Side-chain replacements in a minibinder against a bacterial DUF5615 protein

The target is a DUF5615 domain-containing protein from bacteria, and the sequence used may be a single domain of it.

Target sequence: MKILIDMNLSPDWVAVLNKYNIEAVHWSTIGKPDAKDTVIMEWARDNNYIVFTHDLDFGTLLAATQANTPSVIQVRTQDVLPASIENLVVSALSQFETQLINGALVTIDQATSKVRILPIIPKSK

Starting binder, 63 residues: SLAERLVREVVRKLREEYGIIYPEEAVQDIIEMAEDYDTEEEIVEFLRKFAKYAIEDRLRRLQ

Predicted complex (target, then binder):
């Protein structure tokens, strides 16, 4: 499982995830800091990364385009620093690993997690 | 609900104006996403971005 960390989250998340044997990279080491969400998502799809973000726009993009990849895990908590939500994020990655590998949108807040299987439409027969 | 009405209106316009189709199960997920917002203004902004992404994706695929 490979994690691409969006610009709106701290690069410190790389070391945190690596501590749990989860491969991670931060977008700042891949492309331009002002890259559009579509560019980031296309790169993640092409390289088989799961996008980790604080931005709900990625979920909106998946729903609008009916895409089946990349998977996205998005946090809606007030504080997104590793010190505050490390255990929450790592637990969600472990709990939903199969869904995230196969195509899912996982939304996490302090009280709940929601999983939507991609594409955010049912498969046509 | 307000979210459901707004989502269905946007989905209908996308179908009619751009030929973009969302099956009912996708519409239900989109409604649930819209219902996560607290105000009408936030729902409208969500749907504006949704429509923008849908139209941009459609136009890109036509190239």
């Amino acid at each position: 499982m490979k994690i691409l960390i969006d610009m709106n989250l701290s690069p410190d998340w790389v070391a945190v995830l690596n501590k749990y044997n989860i491969e991670a990279v931060h977008w700042s080491t891949i492309g331009k800091p002002d890259a559009k969400d579509t560019v980031i998502m296309e790169w993640a799809r092409d390289n088989n990364y799961i996008v980790f973000t604080h931005d709900l726009d990625f979920g909106t993009l998946l729903a609008a385009t009916q895409a089946n990849t990349p998977s996205v895990i998005q946090v809606r908590t007030q504080d997104v620093l590793p010190a505050s939500i490390e255990n929450l994020v790592v637990s969600a990655l472990s709990q939903f690993e199969t869904q995230l590998i196969n195509g899912a949108l996982v939304t996490i807040d302090q009280a709940t997690s929601k999983v939507r299987i991609l594409p955010i439409i049912p498969k046509s027969k | 609900s307000l979210a459901e009405r707004l989502v269905r209106e946007v989905v209908r316009k996308l179908r009619e104006e751009y030929g973009i189709i969302y099956p009912e199960e996708a519409v239900q997920d989109i409604i649930e996403m819209a219902e996560d917002y607290d105000t009408e203004e936030e729902i409208v902004e969500f749907l504006r971005k949704f429509a923008k992404y849908a139209i941009e994706d459609r136009l890109r695929r036509l190239q």

The target site centres on a helical stretch from L56 to T65, where small and nonpolar side chains lie beside the acidic D57. It also includes a basic patch (R76, K114, R116) and a hydrophobic loop segment (I120, I121, P122). The binder meets this surface with helices 2 and 3 and adjoining loops. All structures and binding effects described here are computed, and none has been checked by experiment.

Mutant 1. E32->D/K49->F/A54->I ranks worse than the starting design. In binder helix 3, F49 lies against target T60 and L61 but cannot keep the lysine's salt bridge to target D57, a plausible cost. Binder D32 still pairs with target R116, and binder I54 only grazes target A64. The pose shifts, and binder I21 and Y22 lose their hydrogen bonds to the target.

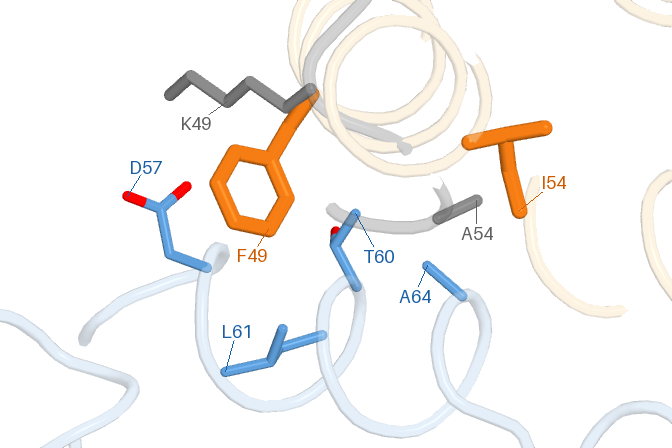
K49->F/A54->I near target D57, T60, L61 and A64, with old side chains gray, new ones orange and target residues blue. Dashes in these pictures mark polar contacts in a single prediction; the text counts only contacts that most of the models share.

Mutant 2. With I30->R/A54->L/R60->M, predicted affinity falls sharply, and the binder cannot be placed reliably. The original residues make little or no target contact. Binder I30 does sit near target A63, however, where a long, charged arginine may be hard to accommodate.

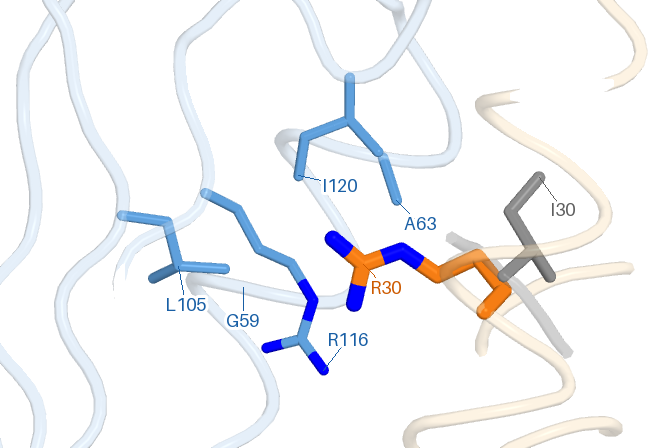
I30->R overlaid on the earlier design's pose, with target G59, A63, L105, R116 and I120.

Mutant 3. E32->S/D57->R/R60->H is inferior by the score. Binder S32 hydrogen-bonds to target R116 in place of the glutamate's salt bridge, while binder D36 gains a salt bridge to that arginine. Binder R57 stays against target T65 and adds a hydrogen bond to its backbone, and binder H60 makes no lasting contact. These contacts do not clearly explain the decline.

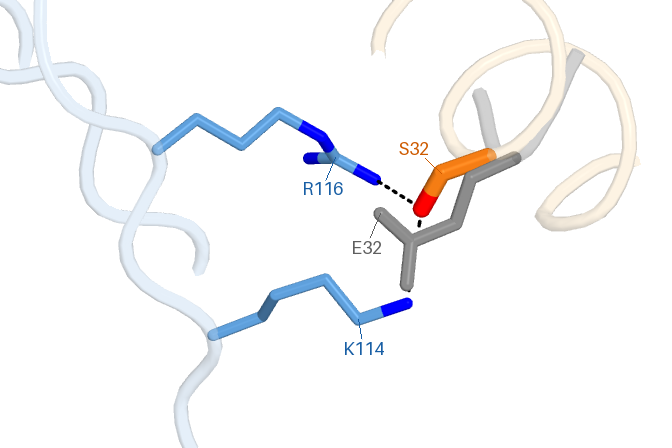
E32->S beside target K114 and R116.

Mutant 4. The modelled interface deteriorates with Y22->L/A26->R/F50->I. Binder L22 loses the tyrosine's hydrogen bond to the backbone of target A64, while binder I50 keeps the phenylalanine's partners. Binder position 26 leaves target I120 and I121, its arginine hydrogen-bonding instead to the backbone of target L62, A63 and T65. Binder P23 and D29 also lose contact with the hydrophobic loop, suggesting that the new polar bonds do not repay the lost packing.

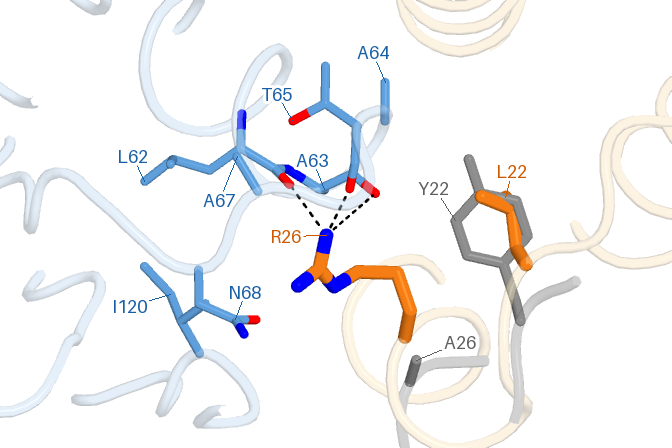
Y22->L/A26->R with target L62, A63, A64, T65 and I120.

Mutant 5. E32->A/F46->S/Y53->N ranks far worse and yields no dependable model of the complex. In the starting design, binder F46 and Y53 cover target T60, with Y53 also reaching target L61. Small polar side chains would probably leave this surface exposed, and alanine cannot form a salt bridge with target R116.

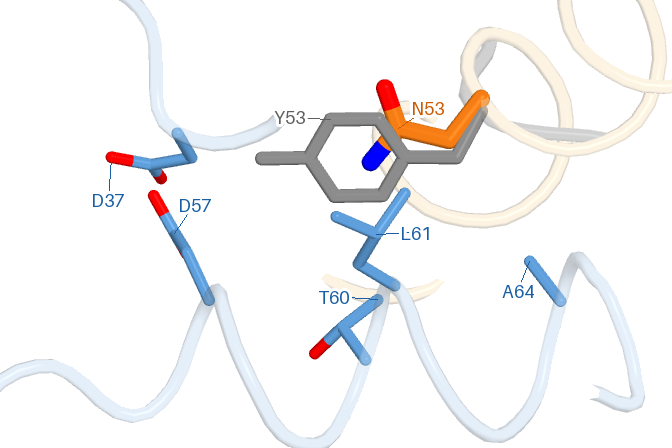
Y53->N overlaid on the earlier design's pose, with target D57, T60, L61 and A64.

Mutant 6. Computed binding goes down steeply for P23->L/F50->M/A54->N. Binder M50 reaches target T60 and A64 but no longer A63, and binder L23 lacks the proline's contact with target I121. Binder N54 stays marginal, while contacts elsewhere rearrange. Exchanging a rigid proline and a flat ring for flexible side chains may loosen the fit.

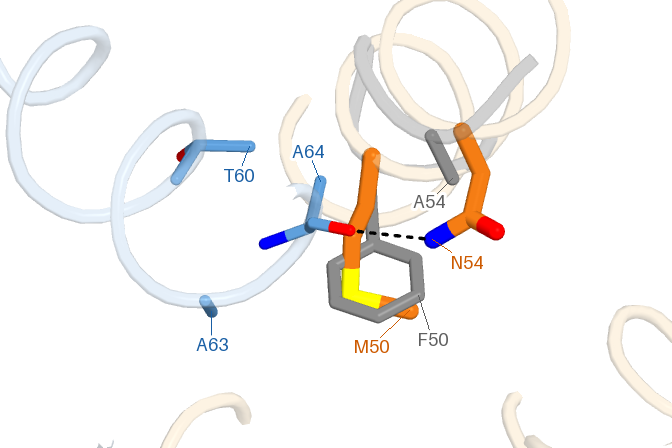
F50->M/A54->N beside target T60, A63 and A64.

Mutant 7. Y22->E/D36->A/Y37->F is far inferior by the score, and its placement is uncertain. Alanine removes the charge with which binder D36 pairs with target R76 and K114, while glutamate puts a charge where binder Y22 rests on target A64. Either could matter, as could the hydroxyl lost from binder Y37, next to target L56.

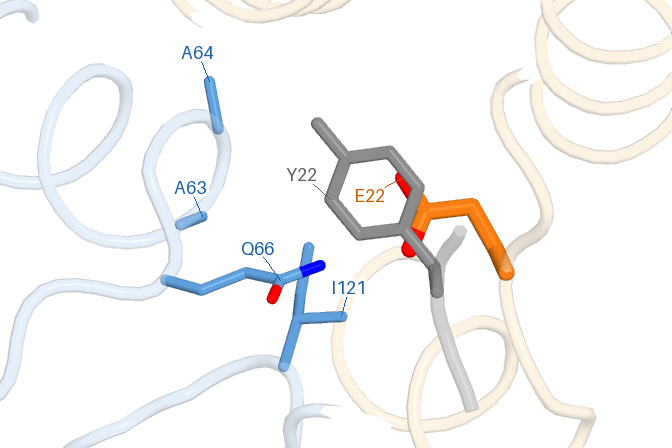
Y22->E with target A63, A64, Q66 and I121.

Mutant 8. For M33->Q/F46->A/F50->L, predicted affinity falls greatly, and no reliable pose emerges. The original binder residues together cover target G59, T60, A63 and A64. Such small residues leave a shallow surface that likely needs bulky nonpolar partners, and these replacements are smaller or more polar.

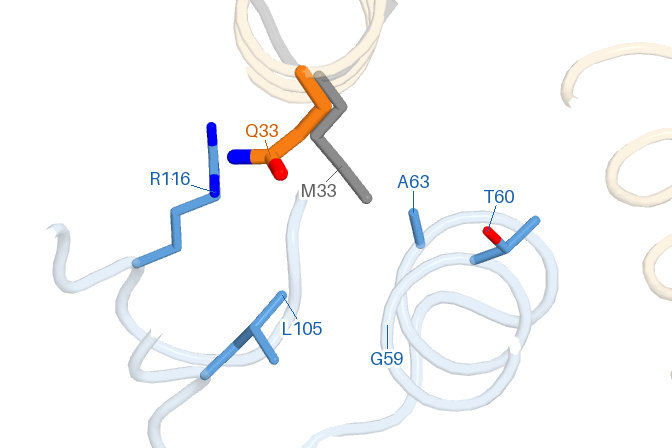
M33->Q overlaid on the earlier design's pose, with target G59, T60, A63 and R116.

Mutant 9. Y22->S/K49->R/F50->T ranks much worse, with no trustworthy geometry to inspect. Arginine retains the positive charge that suits target D57, so the loss of the binder's aromatic rings around target A64 is the simpler explanation, though the effects cannot be separated.

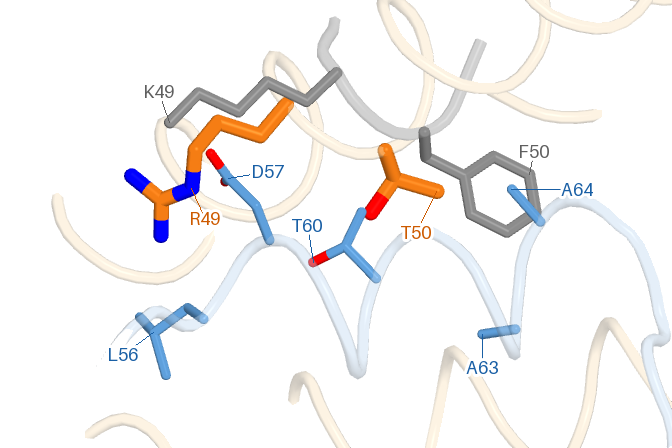
K49->R/F50->T with target L56, D57, T60, A63 and A64.

Mutant 10. With I20->H/D36->W/Y53->L, the modelled interface deteriorates severely, leaving the binder's position unresolved. Binder I20 has no stable contact to lose. Tryptophan, however, brings uncharged bulk to the target's basic patch, and leucine may cover target T60 and L61 less well than tyrosine.

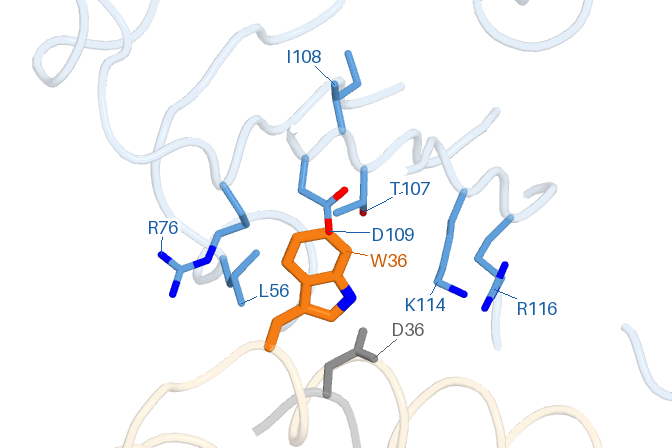
D36->W with target L56, R76, K114 and R116.

Mutant 11. K49->H/F50->M/Y53->W sends computed binding far down, and no convincing complex forms. All of these binder positions face the target's helical stretch. Mostly neutral histidine is a poor substitute for lysine opposite target D57, and the other replacements may alter the shape of the packing surface too much.

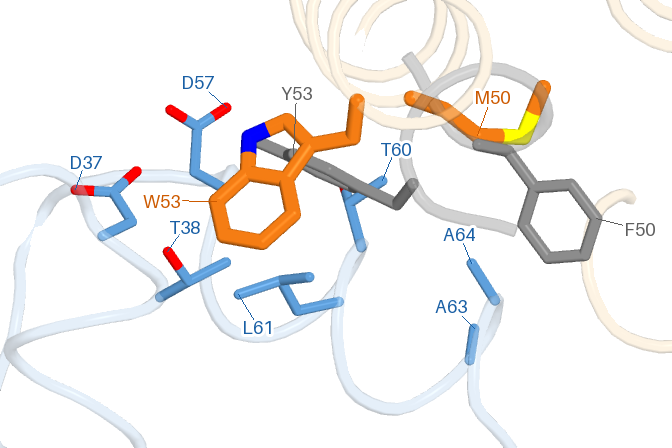
F50->M/Y53->W with target D57, T60, L61, A63 and A64.

Mutant 12. Y22->M/M33->E/Y37->L is greatly inferior by the score and has no well-defined pose. Although binder position 33 is near target R116, its methionine also lies on target G59 and A63, where burying a carboxylate is probably costly. The binder also gives up the tyrosines that contact target A64 and L56.

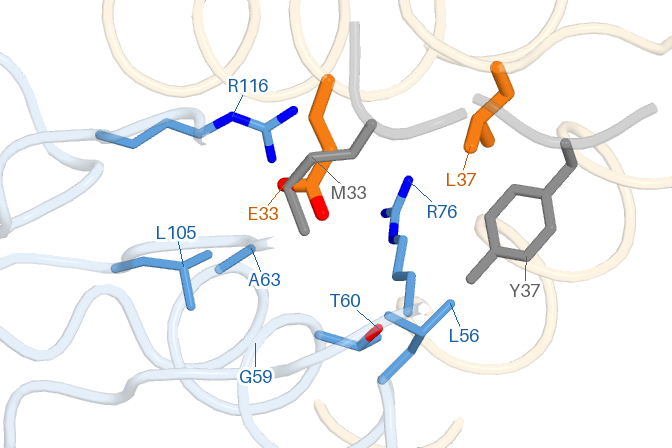
M33->E/Y37->L with target L56, G59, A63 and R116.

Mutant 13. Predicted affinity falls steeply with Y22->F/P23->T/F50->V, and the new contacts cannot be assigned. Binder F22 lacks the hydroxyl for bonding to the backbone of target A64, and threonine replaces the proline that touches target I121. Valine is probably too short to span target T60, A63 and A64.

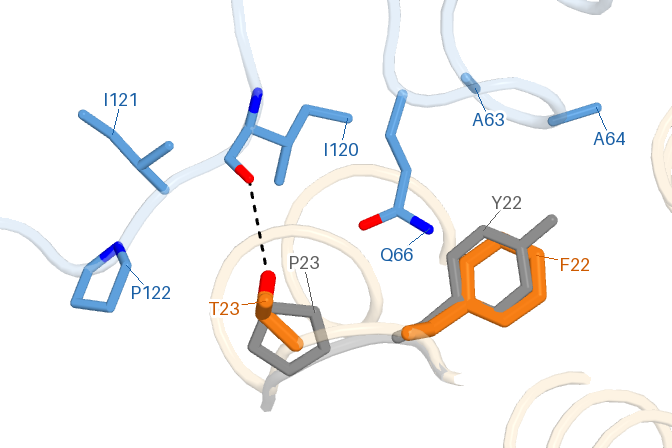
Y22->F/P23->T with target A64, Q66, I120, I121 and P122.

Mutant 14. A26->S/V44->R/D57->E ranks far better than the starting design and becomes the best design so far. Binder S26 only brushes the hydrophobic loop on which the alanine rested, but binder I30 and F50 now pack against target I121, and binder D36 gains a salt bridge to target R116. Binder E57 remains on target T65, and binder R44 has no persistent target contact. Binder I21 and Y22 lose their hydrogen bonds to the target, so these appear dispensable. The gain may reflect better nonpolar packing around target I121, but no single replacement can be credited.

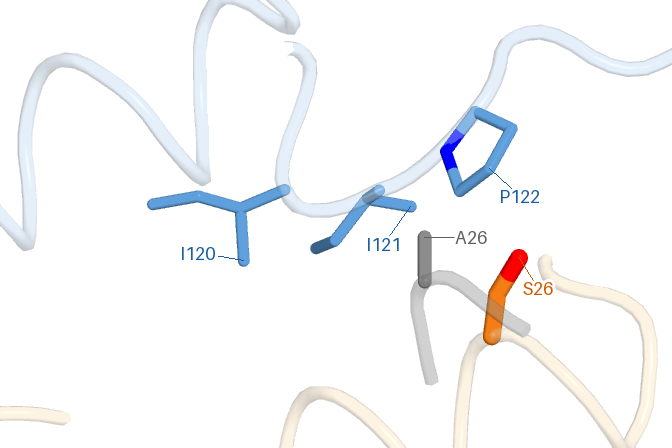
A26->S beside target I120, I121 and P122.

Mutant 15. Adding L2->I/Q28->K/D29->T to mutant 14 makes computed binding go up, and these replacements are also carried forward. Binder positions 2 and 28 make no consistent target contact before or after. Binder T29 only skims target I120, where the aspartate skimmed I120 to P122. Removing a charge beside this nonpolar loop may help, but the contacts do not establish a cause.

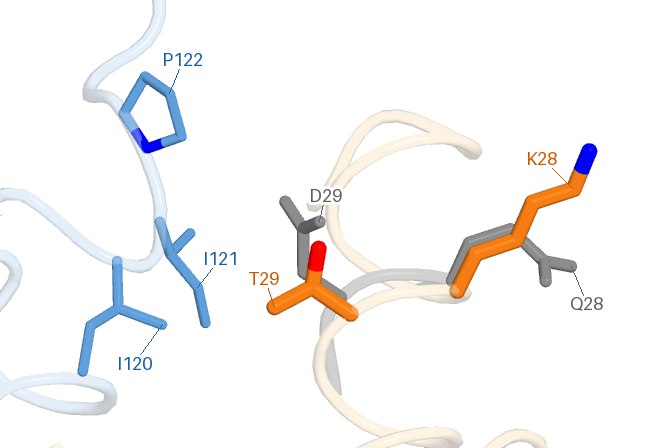
Q28->K/D29->T with target I120, I121 and P122.

Mutant 16. T29->D/F46->I/K49->R ranks far worse than mutant 15 and cannot be positioned with confidence. Binder D29 is compatible with a defined pose in mutant 14, so suspicion falls more on helix 3. There, isoleucine removes a ring from target T60, and arginine changes the shape of the charged group facing target D57.

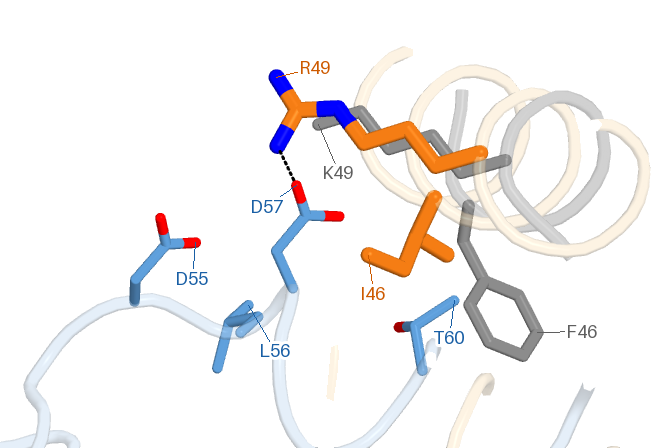
F46->I/K49->R with target D55, L56, D57 and T60.

The best design overall is mutant 15, which carries L2->I/A26->S/Q28->K/D29->T/V44->R/D57->E. It ranks far better than the start, and its interface is predicted with confidence.

Final sequence: SIAERLVREVVRKLREEYGIIYPEESVKTIIEMAEDYDTEEEIREFLRKFAKYAIEERLRRLQ

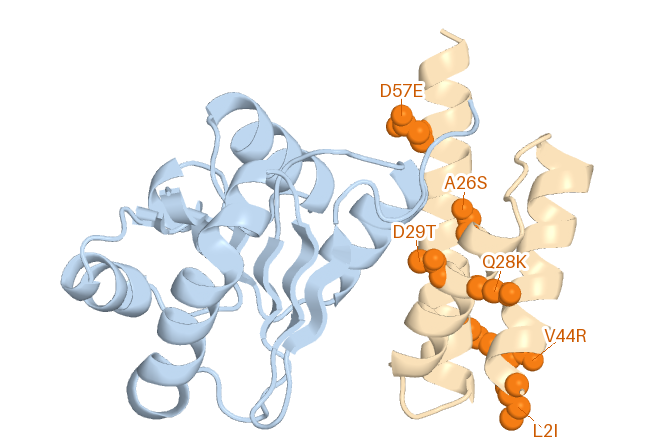
The final complex, with the target pale blue, the binder pale orange and side chains that differ from the start as orange spheres.

The predictions favor a broad, largely aromatic face against the target's helical stretch. Binder F46, F50 and Y53 surround target T60, binder Y37 meets target L56, and binder M33 covers target A63. Target I121 is served by further hydrophobic packing from binder Y22, I30 and F50.

Around this core, the favored charges complement the target: an aspartate at binder position 36 for target K114 and R116, and a lysine at binder position 49 for target D57. At the edge, binder E57 rests on target T65, and binder R61 hydrogen-bonds to that residue's backbone despite lying close to the like-charged target K123.

The predictions disfavor mutants that shrink the core side chains, make them polar or remove those complementary charges. Even mutants with conservative exchanges there fare poorly, although replacements always come in groups, so individual preferences remain inferences. Predicted affinity rises in mutants that keep the core intact and vary positions at the rim or away from the interface.